Side-chain choices in a minibinder for a Leptospira RNA methyltransferase

How do you grip a surface where greasy side chains lie among charges and exposed backbone? A binder has to cover the hydrocarbon while compensating the polar groups it takes away from water. That is the problem posed by a patch of helix and loop on our target, an RsmD-family RNA methyltransferase from Leptospira. Every structure and binding outcome here is a computational prediction, with no measurement behind it.

Here is the target: MKGLRVSQGKWKGKEIPSPPDVSGHLNFTNSLMKKAIFSLMDSRLLSWGLSFESVLFCDYFSGSGQISAEAYSLSVKRLLTYELDQTRFRQLHTLFRGLTNVQLFRKDATKHTLKWELGEEEAYIFYLDPPYTYWSETPTRMKEMLEQLYNFCITTNKPFLILCQIPERQAIDKIWASVPHKVREYGSHSIIETGYENAETSDR

And here is the 79-residue starting binder: NSDVMSDSEKRQVRALLILLARARAAGPVQRRRIISVIRAMIAQYEDEDDGEDDGDDGPPSRAFIATIKAILRELAALE

Modelled complex:
Amino acid sequence: MKGLRVSQGKWKGKEIPSPPDVSGHLNFTNSLMKKAIFSLMDSRLLSWGLSFESVLFCDYFSGSGQISAEAYSLSVKRLLTYELDQTRFRQLHTLFRGLTNVQLFRKDATKHTLKWELGEEEAYIFYLDPPYTYWSETPTRMKEMLEQLYNFCITTNKPFLILCQIPERQAIDKIWASVPHKVREYGSHSIIETGYENAETSDR
Amino acid sequence: NSDVMSDSEKRQVRALLILLARARAAGPVQRRRIISVIRAMIAQYEDEDDGEDDGDDGPPSRAFIATIKAILRELAALE
């Protein structure tokens, strides 16, 4: 299996192996997409007067661990990483073994979205790249997860950014109807952005 | 079940109490939103864990359960 390399930070150049294939096919965040989303995160942090070192970063569907590893390499204050697949989770566990600011969850992120505790982080960044089956089989759970996450972020009174990779615009419009958002296109990939800048003033 | 909260349970209760204090100080619209968040967090803390994590995986302590029930009563009084 071909891995991707961490592009920035203290783990720059580290190869993150692709997880063992359990279902015969893998989804990858390509290097361009990864650069684009971390550039957006950096831009938001700059506008907030913060750095990654002030951030709680949560990767709700870690897969290969590419996004989680990149966030860790950028020295986020705390990294939360979810992966429900046992084989992929074991790879993540090996990758992050012994690191005190990383917490791993082998849990369904749609049922355990807030299964972690508040800390002293000054901002939140949440990344969601769910398998297609969540959109096709349990879209109500995705809607509920995103509503819970938005409502949580609003109640913290702290800057936040929620990024979710989406399969198709029409399905997402139904799910995001209740949450302020912007659609961003990066080549063949689409991402929904919901963040501090998109929130209604009355929600803050 | 232990009678004493774990360190993890203490941090979870602290988070809920911070939000509860914010709910008490908020106007009606924000209060309802904060209460909804607190209830979602409690439901997820009480949900049976069917996977691995680095957090507290054991059954909740009796002190935690009693504290959660007290928090739920306070929420009902605010609604």
């Amino acid at each position: 299996m071909k891995g991707l390399r961490v592009s920035q930070g203290k783990w720059k150049g580290k190869e993150i192996p692709s997880p063992p294939d359990v279902s015969g096919h893998l989804n990858f965040t390509n290097s361009l997409m990864k650069k684009a989303i971390f550039s957006l995160m950096d831009s938001r942090l700059l506008s907030w007067g913060l750095s990654f070192e002030s951030v709680l970063f949560c990767d709700y569907f870690s897969g290969s661990g590419q996004i989680s590893a990149e966030a860790y390499s950028l020295s986020v204050k705390r990294l939360l990483t979810y992966e429900l697949d046992q084989t992929r989770f074991r790879q993540l566990h090996t990758l992050f073994r012994g690191l005190t600011n990383v917490q791993l969850f082998r849990k369904d992120a749609t049922k355990h979205t807030l299964k972690w505790e508040l800390g002293e982080e000054e901002a939140y960044i949440f990344y969601l790249d769910p398998p297609y089956t969540y959109w096709s089989e349990t879209p109500t759970r995705m809607k509920e997860m995103l509503e819970q996450l938005y409502n949580f972020c609003i109640t913290t009174n702290k800057p936040f950014l929620i990024l979710c990779q989406i399969p198709e615009r029409q399905a997402i419009d139904k799910i995001w109807a209740s949450v302020p958002h912007k659609v961003r296109e990066y080549g063949s990939h689409s991402i929904i952005e919901t963040g501090y800048e998109n929130a209604e003033t009355s929600d803050r | 079940n232990s009678d004493v909260m774990s360190d993890s349970e203490k941090r979870q209760v602290r988070a809920l109490l911070i939000l509860l204090a914010r709910a008490r100080a908020a106007g009606p619209v924000q209060r309802r939103r904060i209460i909804s968040v607190i209830r979602a967090m409690i439901a997820q803390y009480e949900d049976e864990d069917d996977g691995e994590d680095d957090g507290d995986d054991g059954p909740p302590s009796r002190a935690f359960i009693a504290t959660i029930k007290a928090i739920l009563r306070e929420l009902a009084a605010l609604e």

Each candidate is made from the working design, the best so far, and compared with it.

1. With Arg33Phe and Ala40Asn, both in helix 2, the binder may well hold the target less avidly, the prediction says. Binder Arg33 starts out hydrogen-bonded to target Asn151 and paired with Asp203, while binder Ala40 touches target Gln148. The candidate has no reliable placement, and we cannot divide the blame between its substitutions.

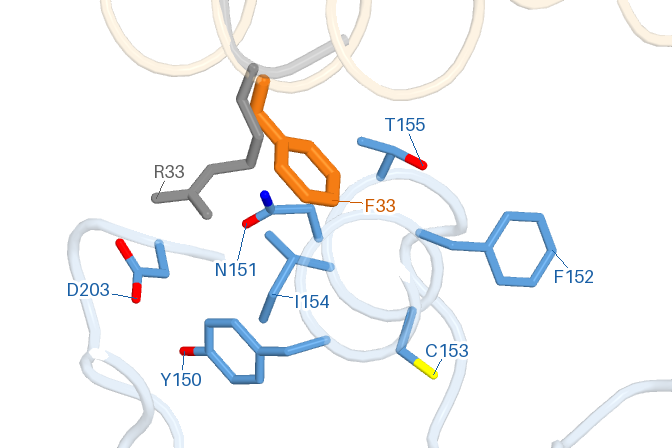
Arg33Phe laid onto the earlier pose, with the old side chain gray, the new one orange, and target residues including Asn151, Ile154 and Asp203 blue. Dashes in these pictures mark polar contacts in a single prediction; the text follows the consensus of the predictions, so the two can differ.

2. Val37Phe, in helix 2, is predicted to be unfavorable. The valine rests against target Asn151 and Phe152. With phenylalanine the complex becomes uncertain, perhaps because the ring needs more room than the target helix leaves.

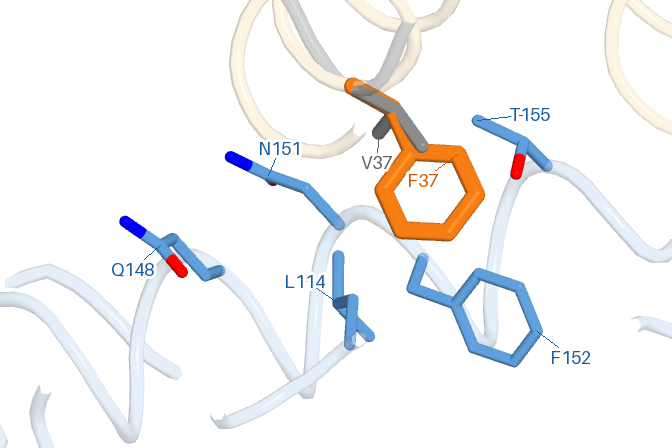
Val37Phe laid onto the earlier pose, near target Asn151, Phe152 and Thr155.

3. When you put Ala40Ile into helix 2, predicted affinity rises sharply. Isoleucine touches target Gln148, as alanine does, but plausibly fills the space more fully. Elsewhere, binder Tyr45 gains a hydrogen bond to the backbone of target Trp116, while binder Arg33 stops leaning on target Asn151. This becomes the working design.

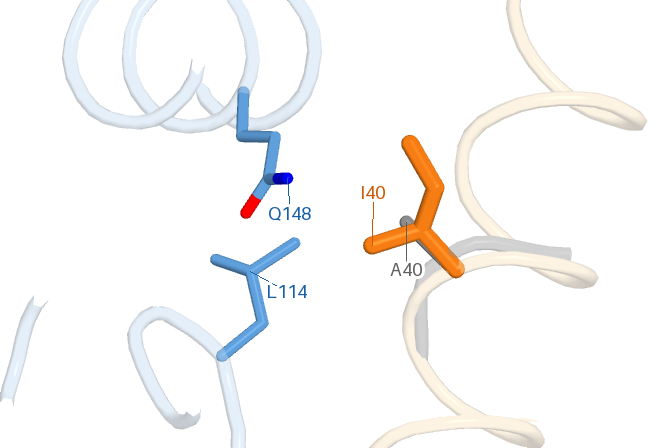
Ala40Ile with target Leu114 and Gln148.

4. With Arg33Tyr, the binder is expected to bind far less avidly. Arginine lies along target Ile154 and Thr155 and forms a salt bridge with Asp203; tyrosine keeps only the Ile154 contact. A neutral, rigid ring seems a poor replacement for a flexible chain with a charged tip.

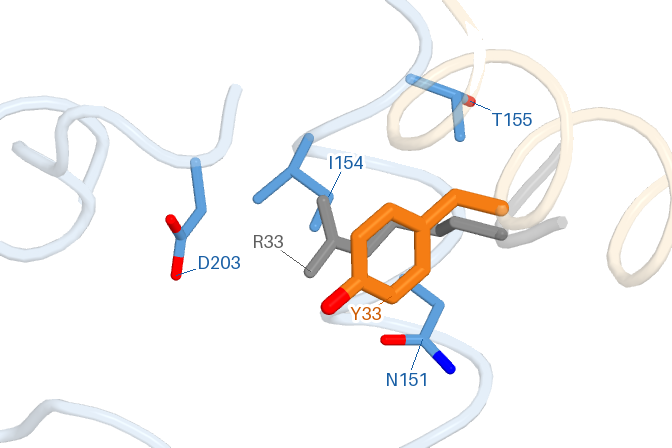
Arg33Tyr with target Ile154, Thr155 and Asp203.

5. Gln44Val, in helix 2, is computed to be strongly unfavorable. The glutamine hydrogen-bonds to the target backbone at Thr113, Leu114 and Lys115, and also to target Gln148. Valine's side chain can make none of these bonds, which may be why no convincing complex emerges.

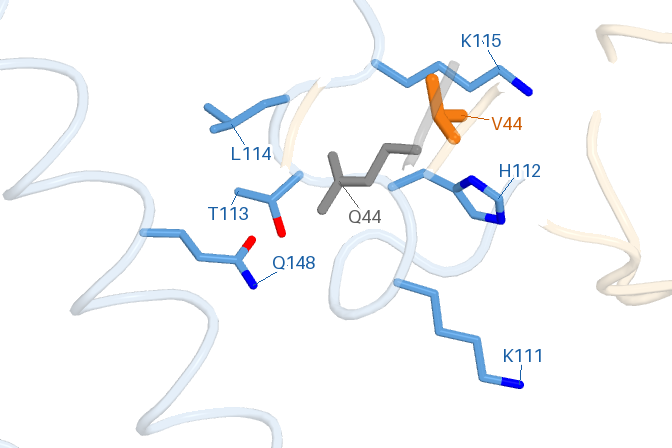
Gln44Val laid onto the earlier pose, beside target Lys111 through Lys115 and Gln148.

6. When you put Ala15Val into helix 1, predicted affinity falls steeply. Alanine sits against target Leu118, and with valine the binder cannot be placed with confidence. Extra hydrocarbon beside a leucine sounds attractive, but a branched side chain may fit awkwardly here.

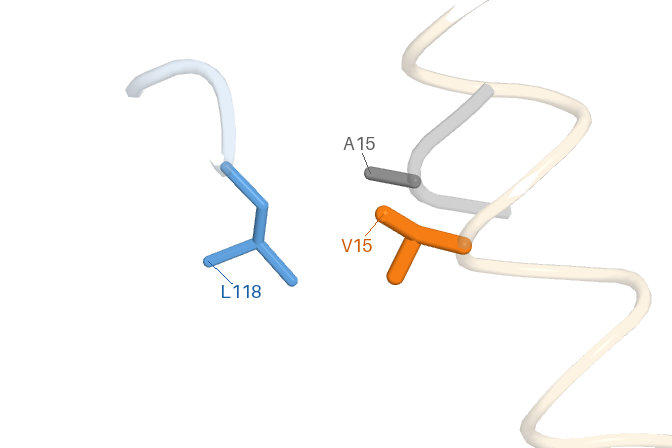
Ala15Val with target Leu118.

7. With Asp49Tyr, in the loop after helix 2, the binder is predicted to bind much as before. The salt bridge to target Lys107 goes, tyrosine finds no lasting partner, and binder Glu52 loses a backbone hydrogen bond with target Arg106. These loop contacts apparently count for little. We keep Asp49.

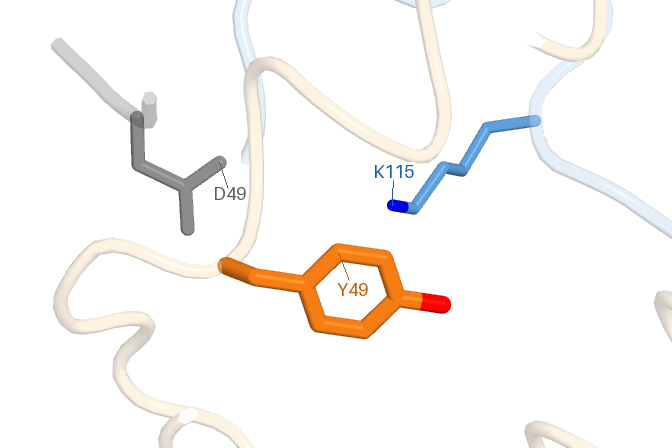
Asp49Tyr with target Lys115, the old binder laid onto the new pose.

8. Ile34Tyr, in helix 2, comes out unfavorable in the prediction. Tyrosine preserves isoleucine's contact with target Thr155 and adds a hydrogen bond to its backbone, while binder Arg33 and Val37 gain packing too. Those gains leave the setback unexplained.

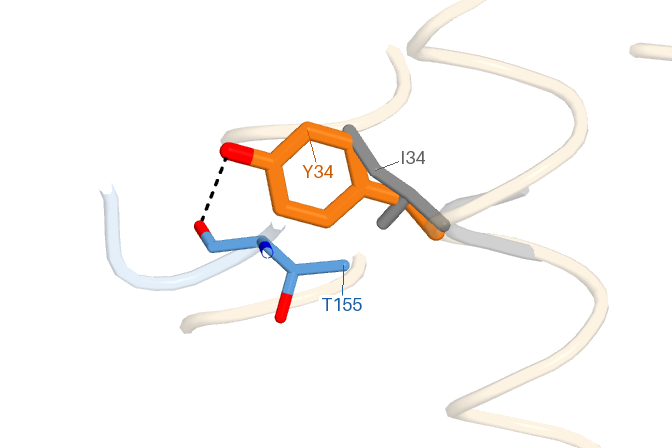
Ile34Tyr with target Thr155.

9. When you put Ile40Leu into the binder, modelled affinity falls. Leucine still touches target Gln148, but binder Gln44 loses its hydrogen bond to that residue, even as the backbone of binder Tyr45 gains one to target Lys115. Moving the branch point may disturb the neighboring polar network.

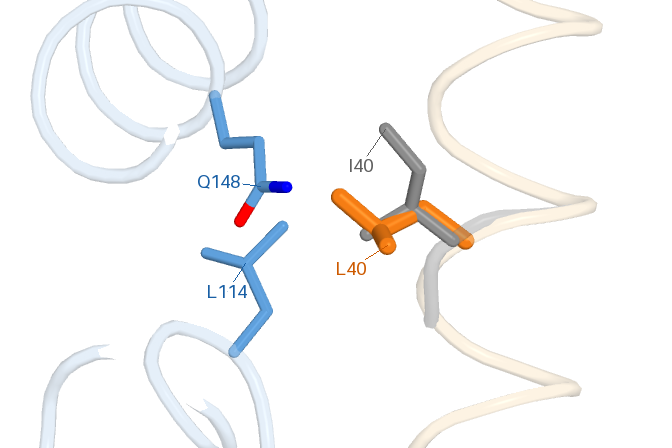
Ile40Leu with target Leu114 and Gln148.

10. With Asp47Thr, in the loop, the binder is expected to bind less avidly. Both residues touch target His112, but the hydrogen bond from this position's backbone to target Lys115 disappears, as does the one between binder Tyr45 and target Trp116. Threonine may favor a different local backbone shape.

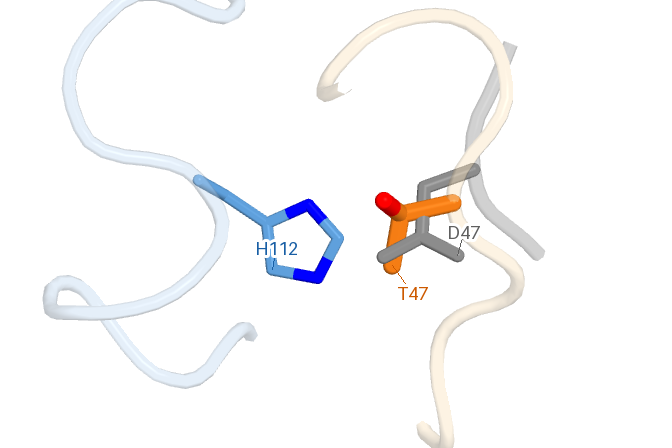
Asp47Thr with target His112.

11. Ile40Met is predicted to be highly unfavorable. Isoleucine's contact with target Gln148 gives way to a complex too uncertain to read. Taken with the leucine result, this suggests that the position needs a particular shape as well as a hydrophobic side chain.

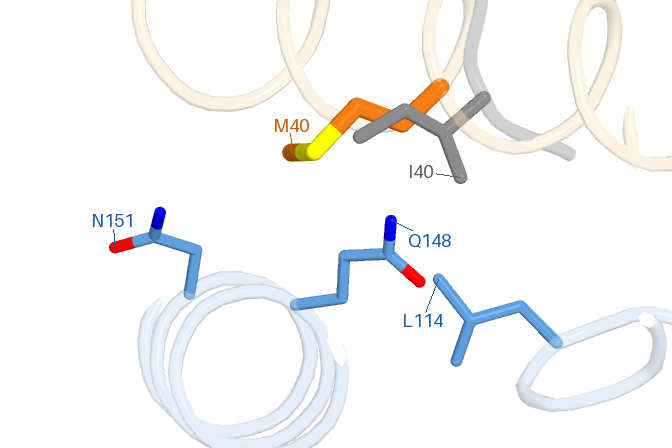
Ile40Met with target Leu114, Gln148 and Asn151.

12. When you put Gln30Asn into helix 2, predicted affinity roughly holds. Glutamine only grazes target Ile154, Thr155 and Asp203, so there is probably little to lose when the shorter amide makes no regular contact. Binder Arg33 regains its packing against target Asn151. We keep Gln30.

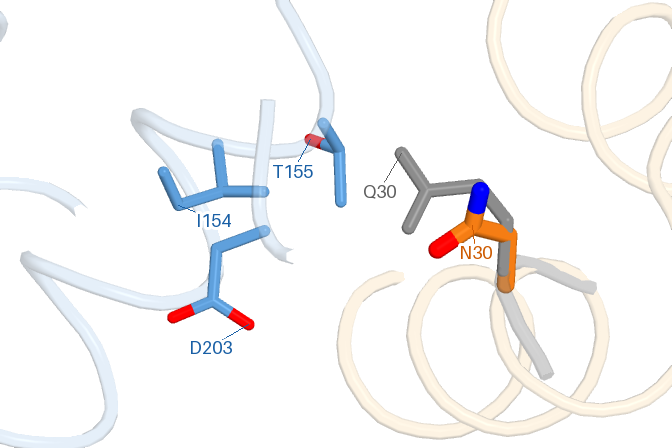
Gln30Asn with target Ile154, Thr155 and Asp203.

13. With Ala15Ile, the modelled binder holds the target less avidly. Contact with target Leu118 survives, and binder Gln12 now engages that residue too. But despite some gains, binder Arg11, Arg33 and Gln44 lose packing against target Glu117, Thr155 and His112, respectively. A branched residue here may shift how the whole binder sits.

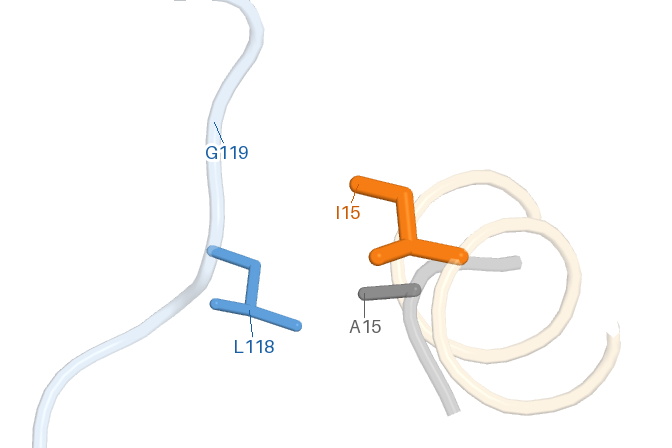
Ala15Ile with target Leu118 and Gly119, the old binder laid onto the new pose.

14. Ser8Leu, in helix 1, is computed to be favorable. Serine's hydrogen bond to target Glu117 is exchanged for leucine's packing against the same residue. Glutamate has a hydrocarbon stem, and covering it may be worth more than a bond that water can readily replace. Leu8 joins Ile40 in the working design.

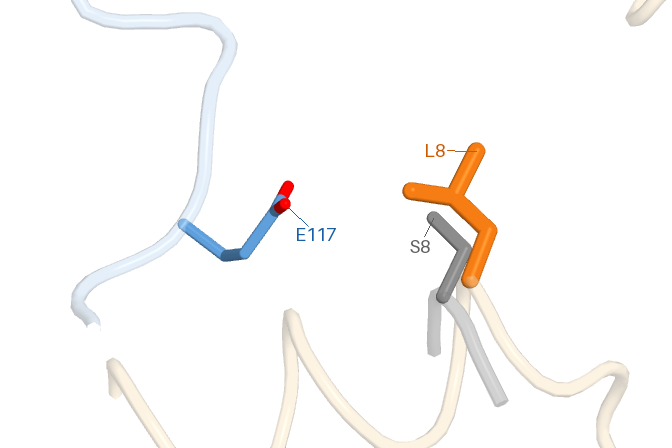
Ser8Leu with target Glu117.

15. When you put Gln44Asp into the binder, predicted affinity drops a long way. Glutamine here bonds to the backbone of target Lys111, Thr113, Leu114 and Lys115, whereas aspartate yields no dependable binding arrangement. Being polar is apparently not enough: aspartate is shorter, and its charged side chain cannot donate hydrogen bonds to backbone carbonyls.

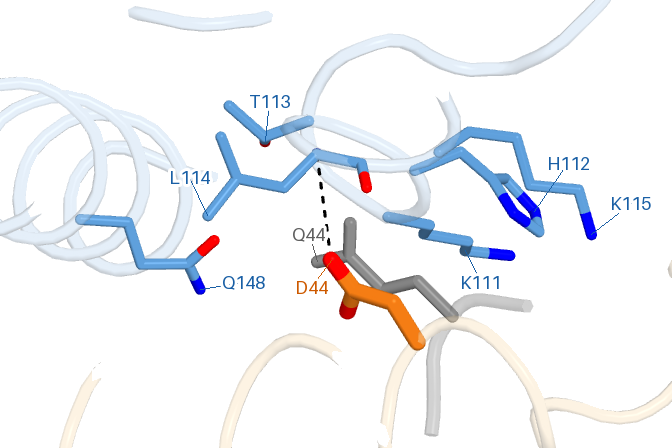
Gln44Asp with target Lys111 through Lys115 and Gln148.

16. With Ala15Ser in helix 1 and Glu46Met in helix 2, the binder is predicted to bind far more avidly. Serine retains alanine's contact with target Leu118 and adds a hydrogen bond to its backbone. Neither residue at binder position 46 touches the target consistently. Meanwhile, binder Arg22 and Arg33 lose hydrogen bonds to target Thr155 and Asn151, respectively. The serine bond is a tempting explanation, but neither substitution is tested alone, so the credit belongs to the pair. Both are carried forward.

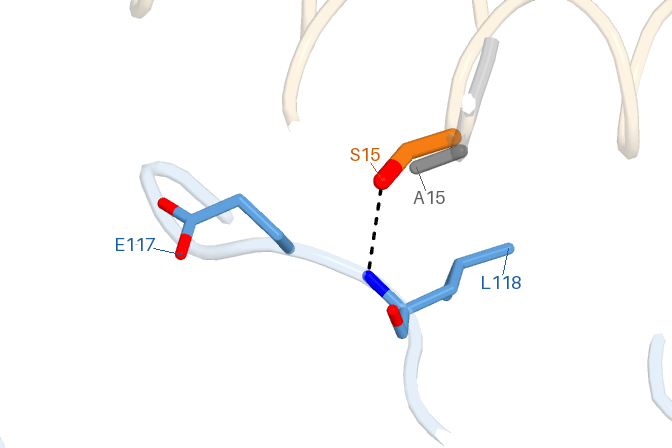
Ala15Ser with target Glu117 and Leu118.

The best design overall thus carries Ser8Leu, Ala15Ser, Ala40Ile and Glu46Met. It is predicted to be far better than the start, and its interface is modelled with confidence.

Here is its sequence: NSDVMSDLEKRQVRSLLILLARARAAGPVQRRRIISVIRIMIAQYMDEDDGEDDGDDGPPSRAFIATIKAILRELAALE

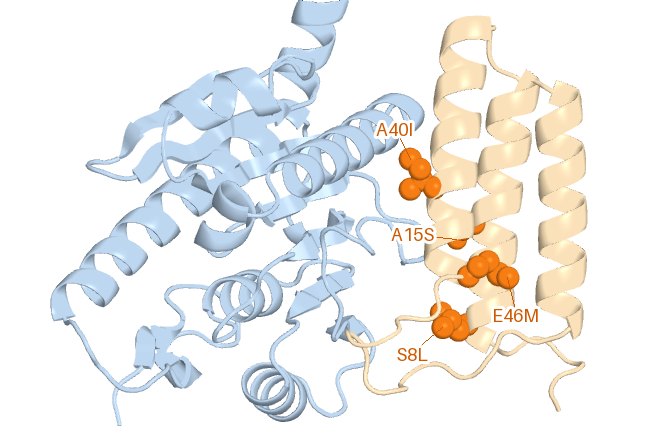
The whole final complex, with the target pale blue, the binder pale orange, and the side chains that differ from the start as orange spheres.

So what does this target want? On the binder's helix 2, the predictions favor glutamine at 44, whose amide reaches the backbone of the target loop around Leu114, and isoleucine at 40, against target Gln148. Facing the target helix, they favor keeping binder Arg33, Ile34 and Val37 over the aromatic replacements tried.

On helix 1, they favor leucine at 8, against target Glu117, and a small residue at 15, against target Leu118, with serine doing best in the company of binder Met46. In the loop, they prefer aspartate to threonine at 47, while binder positions 30 and 49 each tolerate the substitution tried.

The things to avoid, on these predictions, are rings at binder positions 33, 34 and 37, branched side chains at 15, leucine or methionine in place of isoleucine at 40, and loss of the amide at 44.